# A nanobody against an NlpC/P60 domain

A lysine sits in a loop just past one of the target's helices, offering a positive charge to whatever docks there. The target is an NlpC/P60 domain-containing protein from Hydrogenovibrio, and the binder is a 120-residue nanobody. Structures and outcomes here are all computed, with no binding measurements behind them.

Target: MLARLPHFGKLSALLALAALQSLWLAGCASTPPKQVGYPIHHTQSYPKLKTNFANTQAVKKKLLREYSQWKQTPYRYGGETKKGIDCSAFVQTTFKQQFGLILPRTTKQQVTAGHYVPMSKLQPGDVVFFNIGLGVFNSGHHNGIYLGNHHFMHASSSEGVTISSLDNDFWRRHYWTARRIGTSLAQKP

Starting nanobody: QVQLQESGGGLVQAGGSLRLSCAASGSISNINRMDWDRQAPGKQRELVATILSDGFILYADSVKGRFTISRDNAKNTVYLQMNSLKPEDTAVYYCNAGVLGGGPRSRSYWGQGTQVTVSS

Structure prediction before any mutation:
Amino acid sequence: MLARLPHFGKLSALLALAALQSLWLAGCASTPPKQVGYPIHHTQSYPKLKTNFANTQAVKKKLLREYSQWKQTPYRYGGETKKGIDCSAFVQTTFKQQFGLILPRTTKQQVTAGHYVPMSKLQPGDVVFFNIGLGVFNSGHHNGIYLGNHHFMHASSSEGVTISSLDNDFWRRHYWTARRIGTSLAQKP
Amino acid sequence: QVQLQESGGGLVQAGGSLRLSCAASGSISNINRMDWDRQAPGKQRELVATILSDGFILYADSVKGRFTISRDNAKNTVYLQMNSLKPEDTAVYYCNAGVLGGGPRSRSYWGQGTQVTVSS
């Protein structure tokens, strides 16, 4: 199937995809081009959390349910629907639908939500952010939701809603930071 | 222009096995992801398994350890081996392919679906 074609090509296709993604990902430019520091910014409080975020299997199950419903939804800058959705809208929609958490609309606002997470401590549900500027000014930011095993789901400008690898050269090179949003209110011994 | 053709569904007793196949044809050089999804009556469609061109495989927790996704590159075919089937596995199973370079009008390709019915 995939390798039936001359897919030595797998590596070439992945590299080509990474290059194409870099050109199209600037469409998430709803965030400001520059951000000084990381102010602590918590999500709006909810009276009830529907998922214990310490239970990573429960979190992953809900993420995969959302992925199944949205996969291949086309990318659209500013989009919020099944006709087209952008990267931060997909993150926002996922958190609302699966966890009952209302996140801000834009990548700029989302990157200040919750708490910083180093890459070595990523767990399912953490929001990962990328700096994917093109040209003279770097104004492009992108994000997605970590699924585990170095993979994340996101609205890709080249593939729509899909799963990509943090070990891919493009995503690894552009990795910026991560935030854990559904946190201490859900953690009980 | 990708066509997906599923086969292998049917009626099986609980504890039994089935192997689903999804053969791809047409302009398949840009396929970078193949999924199996399922939808039971009255429920949301859910991901069952995915395989990426980089070899990454993901299973839903409900099928992990019982189902195996694999591919045969010579036949352009992805398989779902389903063992230890349970009545809750009853659903229409769909093959879904994602392609590189979809751009703002990114599209995926779906098979027609194949019914799997597990009787108790």

Numbering runs sequentially along each chain, without an antibody scheme. The lysine is target K71, which forms salt bridges with binder D35 and D37. Nearby, binder L47 rests on target Y67, while CDR3 reaches the target loop bearing S158 and E159.

Each mutant is compared with the baseline, the best design so far. Mutated residues always belong to the binder, and the residues they touch to the target.

## The binder's loops around target Q72 and E159

Problem: The mutations are I31→W, D54→F and S108→N. I31 has no stable partner, D54 grazes H151 and S165, and S108 rests on Q72. Mutant and baseline are predicted to bind about equally: true or false?

Solution: False; predicted binding is worse. The mutant has no reliable placement, so its contacts cannot tell us which mutation is responsible.

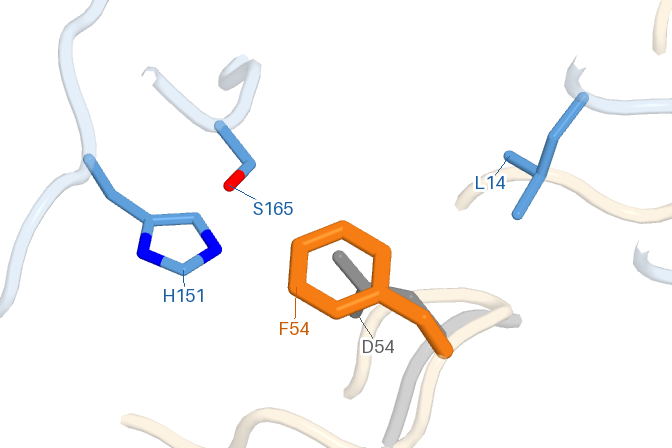
D54→F overlaid on the earlier pose near H151 and S165, with the old side chain gray, the new one orange and target residues blue. Each close-up shows one of several predicted models, with close polar atoms joined by dashes; a bond that most other predictions lack is treated as absent in the text.

Problem: In CDR3, G98 brushes Q72, G102 brushes S158, and S106 lies on E159, hydrogen-bonding to the backbone there and at G160. Do G98→R, G102→R and S106→A weaken or strengthen predicted binding?

Solution: They strengthen it greatly, and this mutant becomes the baseline. The pose shifts. R98 lies against Q72 and hydrogen-bonds to the E159 backbone, A106 stays on E159 and pairs backbones with S158, and R102 finds no lasting partner. Binder D61 gains a salt bridge to target K61, and binder N96 and S108 gain hydrogen bonds to target Q72. Arginine's reach and alanine's compactness may both help, though neither is tested alone.

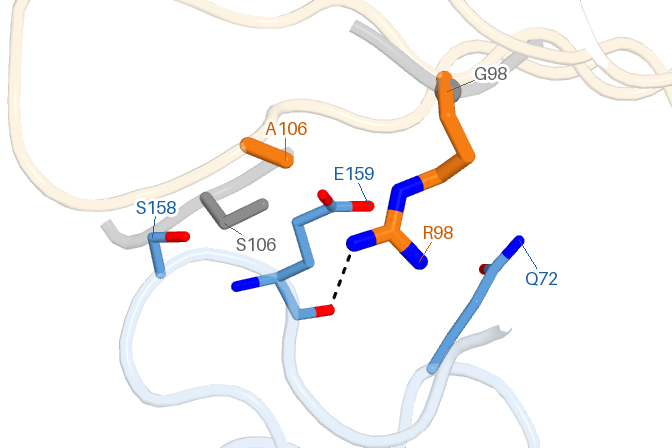
S106→A and G98→R beside target Q72, S158 and E159.

Problem: R98 spans Q72 and E159, L100 leans on E159, and P104 skims S157 and S158. How would you rate R98→T, L100→R and P104→R for predicted binding?

Solution: Neutral, most likely, so the baseline stays. T98 only grazes Q72 and E159, R100 grazes S158, and R104 grazes W24 and S158. These thinner contacts do not explain the tie, which warns against calling R98 indispensable.

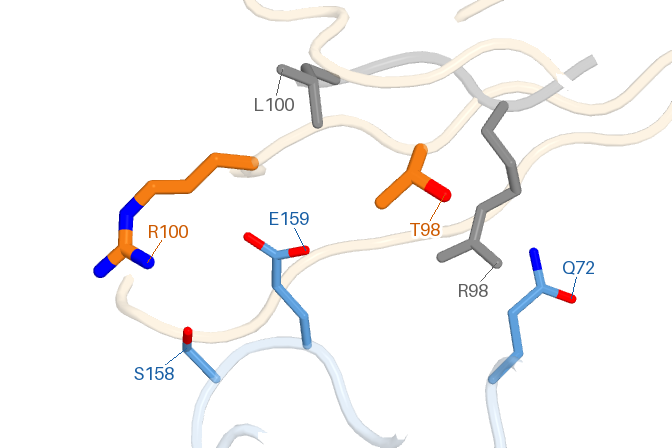
R98→T and L100→R near target Q72, S158 and E159.

Problem: R98→G removes the side chain spanning Q72 and E159, and L100→F enlarges a residue resting on E159. Is it true that predicted binding stays about equal?

Solution: No; it is far worse. The pose moves, G98 loses touch with the target, and F100 settles on S165. Binder D61 loses its salt bridge and binder A106 its backbone pairing. Flexible glycine, bulky phenylalanine or both may unseat CDR3.

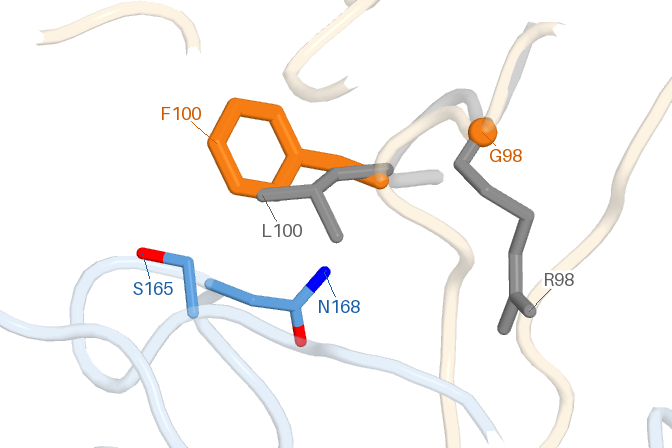
L100→F and R98→G, with target S165 and N168.

Problem: L100 leans on E159, R105 brushes S158, and A106 lies against both. Do L100→T, R105→T and A106→L weaken or strengthen predicted binding?

Solution: They weaken it. Neither threonine keeps a partner, and L106 touches Q72 and E159 without the backbone bond to S158. A larger side chain may hold the backbones apart.

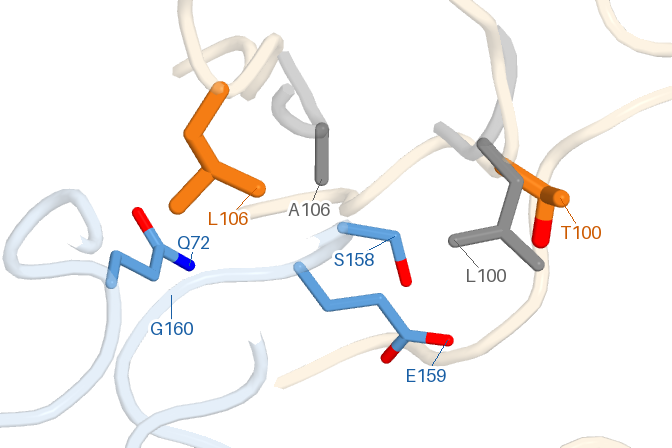
A106→L and L100→T near target Q72, S158, E159 and G160.

Problem: Y59 in CDR2 skims L64, and A106 pairs backbones with S158 while resting on E159. Rate Y59→F with A106→H for predicted binding.

Solution: Very harmful, most likely. F59 still skims L64. H106 lies on E159 and hydrogen-bonds to its backbone, but the S158 pairing disappears. That makes histidine the likelier cause, although the lost tyrosine hydroxyl could matter too.

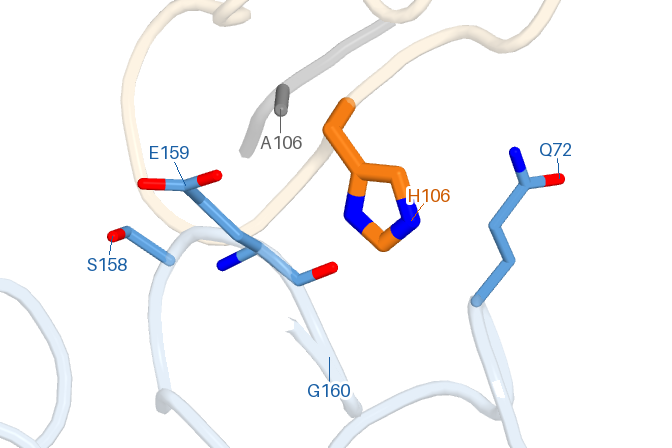
A106→H among target Q72, S158, E159 and G160.

## The edge of CDR2 and the tip of CDR3

Problem: D54 now hydrogen-bonds to H151, P104 skims S157 and S158, and R105 brushes S158. D54→S, P104→T and R105→L leave predicted binding about equal: true or false?

Solution: False; it is far worse, with no dependable pose. Serine may be too short to replace aspartate at H151, but the CDR3 mutations are also suspects.

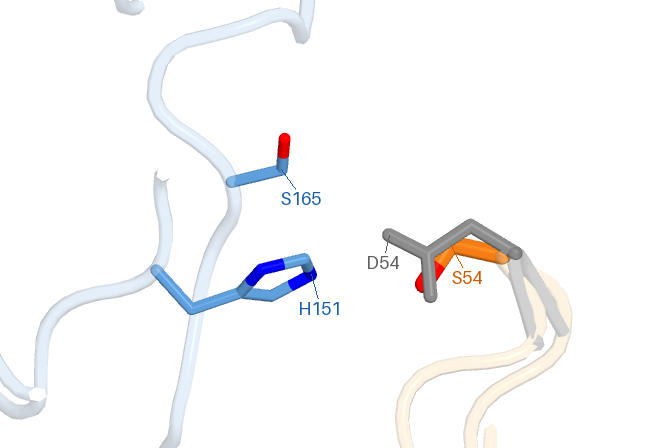
D54→S overlaid on the earlier pose, near target H151 and S165.

Problem: D54 bonds to H151, R105 brushes S158, and A106 pairs with the S158 backbone. Do D54→G, R105→L and A106→P weaken or strengthen predicted binding?

Solution: They weaken it sharply, and the placement is uncertain. Glycine has no side chain to offer H151, and proline has no backbone NH to donate, so either could remove an anchor.

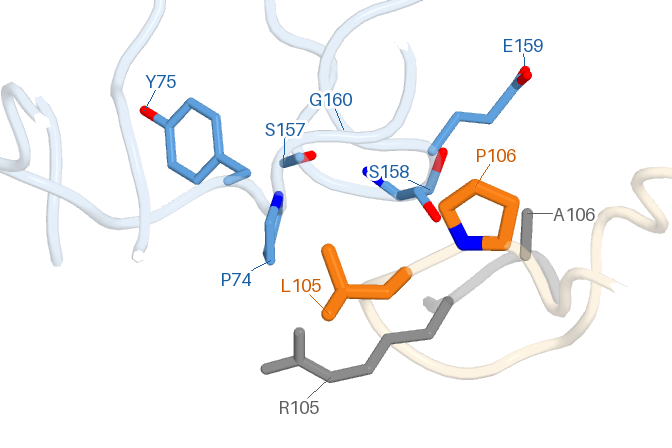
A106→P and R105→L overlaid on the earlier pose, near target S157, S158 and E159.

Problem: N32 in CDR1 grazes E159, L100 rests on it, and R107 has no regular partner. How do N32→T, L100→I and R107→K rate for predicted binding?

Solution: Neutral, most likely, and the baseline stands. T32 still grazes E159, I100 still rests on it, and K107 remains free. These conservative swaps appear to preserve the chemistry.

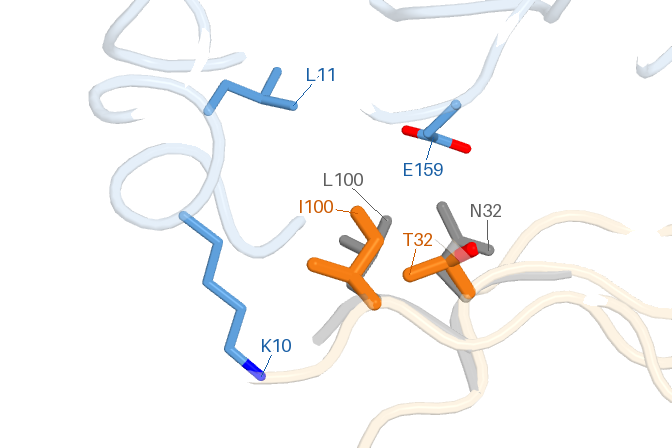
L100→I and N32→T, with target K10, L11 and E159.

Problem: At the CDR3 tip, G103 has no stable contact, and P104 skims S157 and S158. With G103→R and P104→G, predicted binding is about equal: true or false?

Solution: False; it is better, and both mutations enter the baseline. R103 finds no steady partner and G104 merely brushes S158, so contacts do not explain the gain. Exchanging rigid proline for glycine may let the loop turn more comfortably.

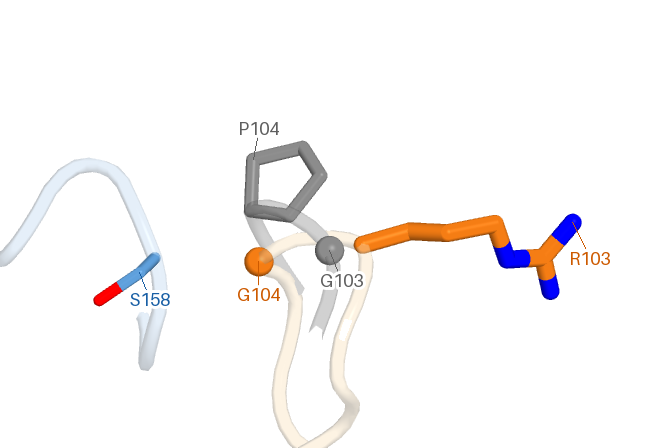
P104→G and G103→R beside target S158.

## CDR1 and the surface around target I163

Problem: R33 now hydrogen-bonds to Y67 and T162, L52 rests on I163, and A106 lies against S158 and E159. Do R33→N, L52→F and A106→H weaken or strengthen predicted binding?

Solution: They weaken it greatly, and the pose shifts. N33 loses contact, F52 stays on I163, and H106 touches E159 without pairing with S158. Histidine again accompanies the loss of that bond, suggesting a cramped position, though it cannot take sole blame.

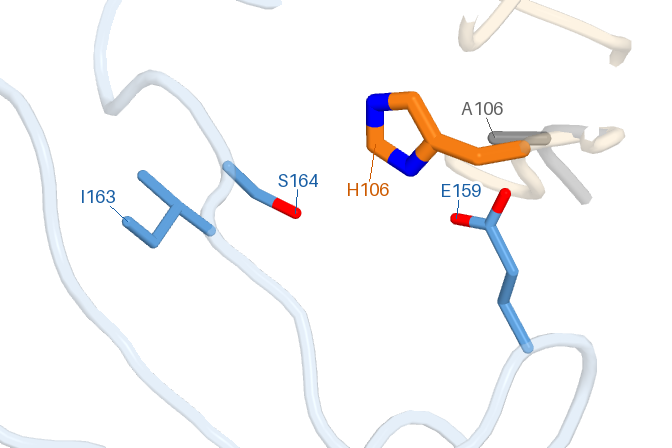
A106→H, with target E159, I163 and S164.

Problem: N32 now hydrogen-bonds to E159, and S108 to Q72. Rate N32→S with S108→N for predicted binding.

Solution: Harmful, most likely. S32 only grazes E159, and N108 rests on Q72 without the hydrogen bond. Binder R98 gains a salt bridge to target E159 but leaves Q72, and binder R33 loses its bond to target Y67. The new charge pair apparently does not cover these losses.

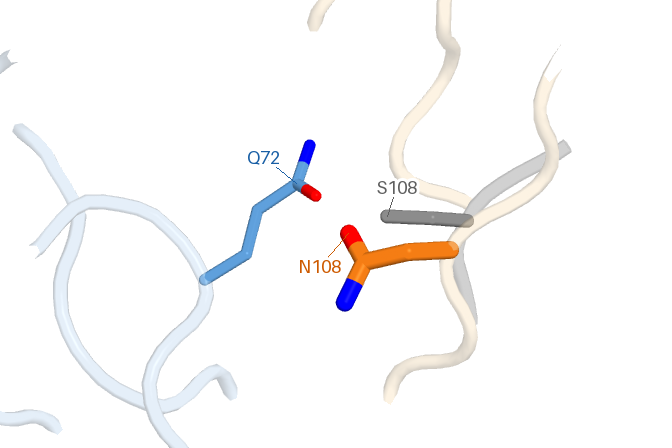
S108→N beside target Q72.

Problem: R33 bonds to Y67 and T162, D35 forms a salt bridge with K71, and L58 lies on L64 and I163. Is it true that R33→H, D35→T and L58→F leave predicted binding about equal?

Solution: No; it is far worse. H33 rests on I163 and bonds to its backbone, F58 adds contact with Y67, and T35 scarcely reaches K71. Binder N32 loses its bond to target E159, while binder L52 and F56 come off target I163. The missing salt bridge and crowding by the new rings are both plausible causes.

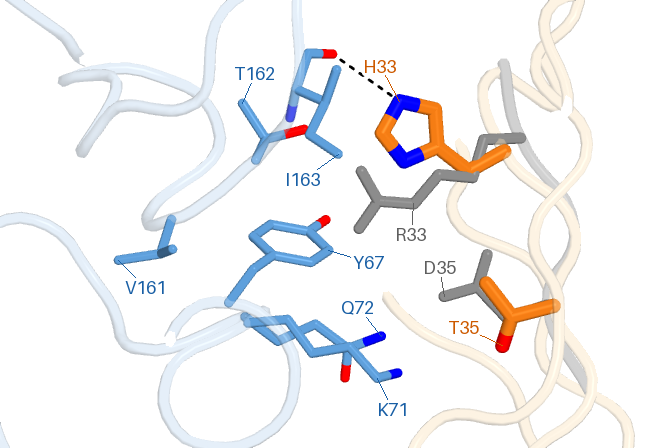
R33→H and D35→T near target Y67, K71, T162 and I163.

Problem: D54 bonds to H151, F56 covers N149, H151 and I163, and G104 brushes S158. Do D54→Q, F56→N and G104→T weaken or strengthen predicted binding?

Solution: They weaken it severely. In a shifted pose, Q54 grazes N168, N56 grazes H151 and S165, and T104 rests on S158. Binder R33 trades target Y67 for the I163 backbone, binder D37 replaces L47 at target S68, and binder K43 nears the like charge of target R65. Asparagine probably cannot replace the broad aromatic surface.

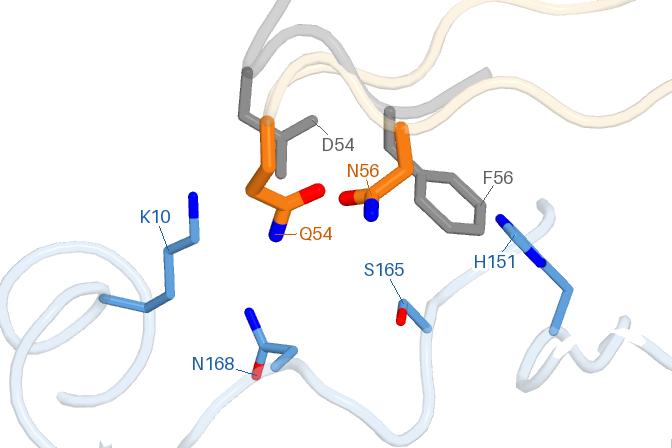
F56→N and D54→Q near target H151, S165 and N168.

Problem: D35 pairs with K71, L58 lies on L64 and I163, and G104 brushes S158. How do D35→P, L58→F and G104→R rate for predicted binding?

Solution: Very harmful, most likely, with no trustworthy pose. Proline removes a charge facing K71 and may distort the binder's strand, though the other mutations could contribute.

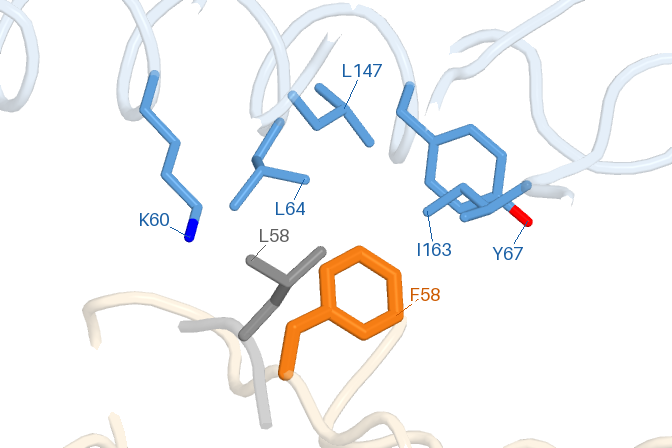
L58→F among target L64, Y67, L147 and I163.

Problem: L58 lies on L64 and I163, while R98 rests on Q72 and bonds to the E159 backbone. L58→Q and R98→Q leave predicted binding about equal: true or false?

Solution: False; it is far worse, and no convincing pose emerges. Since an earlier mutant tolerated threonine at 98, suspicion leans toward the polar Q58 facing hydrophobic neighbors.

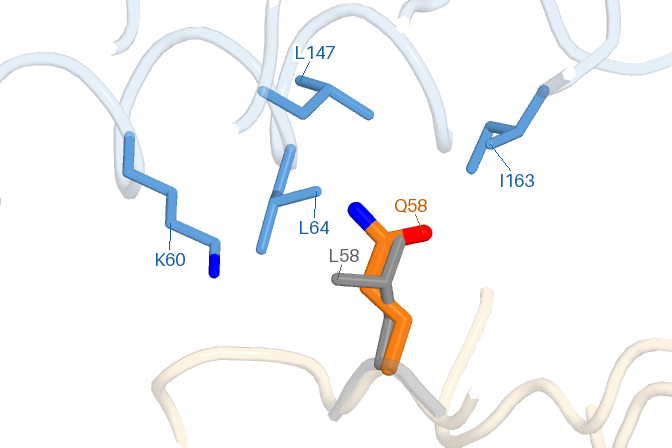
L58→Q overlaid on the earlier pose, near target L64, L147 and I163.

Problem: R33 bonds to Y67 and T162, and F56 covers N149, H151 and I163. Do R33→K and F56→R weaken or strengthen predicted binding?

Solution: They weaken it greatly, leaving the pose unresolved. Lysine keeps the charge at 33, whereas arginine puts a charge where a ring lay, making F56→R the likelier cause.

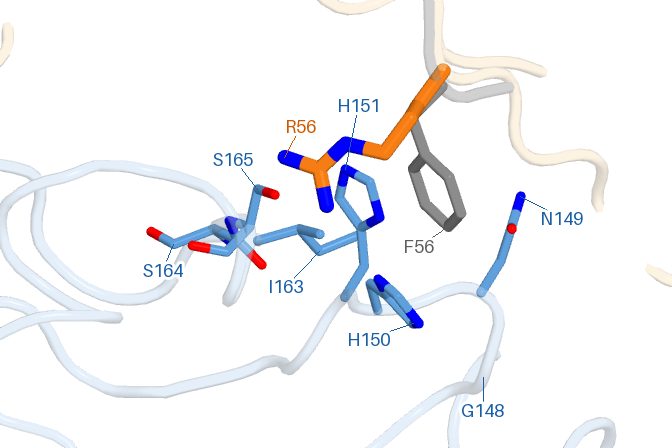
F56→R overlaid on the earlier pose, near target N149, H151 and I163.

Problem: N32 hydrogen-bonds to E159, R33 to Y67 and T162, and S108 to Q72. Rate N32→S, R33→S and S108→N for predicted binding.

Solution: Beneficial, most likely, and this becomes the baseline. S32 grazes E159, S33 has no lasting partner, and N108 rests on Q72. Binder N96 gains a hydrogen bond to target K71, and binder R98 lies against target E159 in a salt bridge. The same mutant without R33→S fared worse, so that mutation makes the difference in this setting. Serine may leave room for R98, which now bonds to T162, and it removes a positive charge that began near K71.

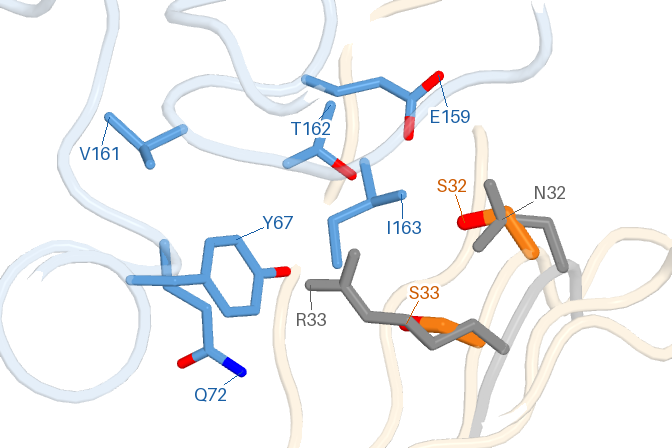
R33→S and N32→S near target Y67, E159 and T162.

## The whole interface

That last mutant is the best overall, with a confidently modelled interface and far better predicted binding than the start. It carries N32→S, R33→S, G98→R, G102→R, G103→R, P104→G, S106→A and S108→N.

Final nanobody: QVQLQESGGGLVQAGGSLRLSCAASGSISNISSMDWDRQAPGKQRELVATILSDGFILYADSVKGRFTISRDNAKNTVYLQMNSLKPEDTAVYYCNARVLGRRGRARNYWGQGTQVTVSS

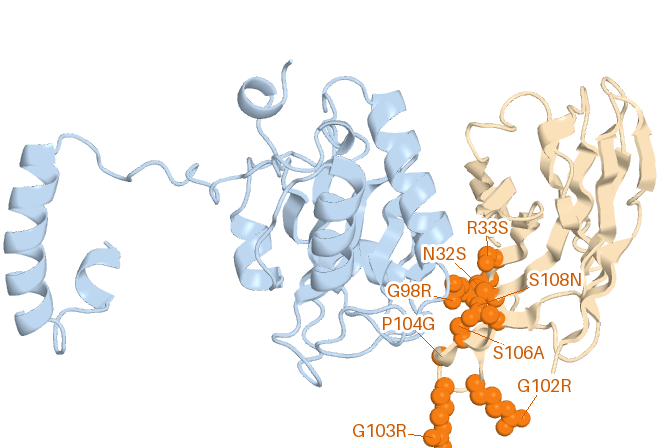
The final complex, with the target pale blue, the binder pale orange and side chains that differ from the start as orange spheres.

What does this target want? The predictions favor acidic binder residues facing its lysines: D35 and D37 at K71, and D61 at K61. They favor hydrophobic side chains beside those charges, with binder L47 on target Y67, L52 and F56 on I163, and L58 on L64. Binder D54 supplies a hydrogen bond to target H151, while binder N96, N108 and W110 surround target Q72.

At the target's E159 loop, the predictions favor arginine at binder 98, leucine or isoleucine at 100, and a small alanine at 106 that permits backbone pairing with S158. Serine suits 33 alongside S32 and N108. They disfavor bulk or proline at 106, polar replacements at 56 and 58, and loss of the aspartates at 35 and 54, although each of these warnings comes from mutations tested in combination.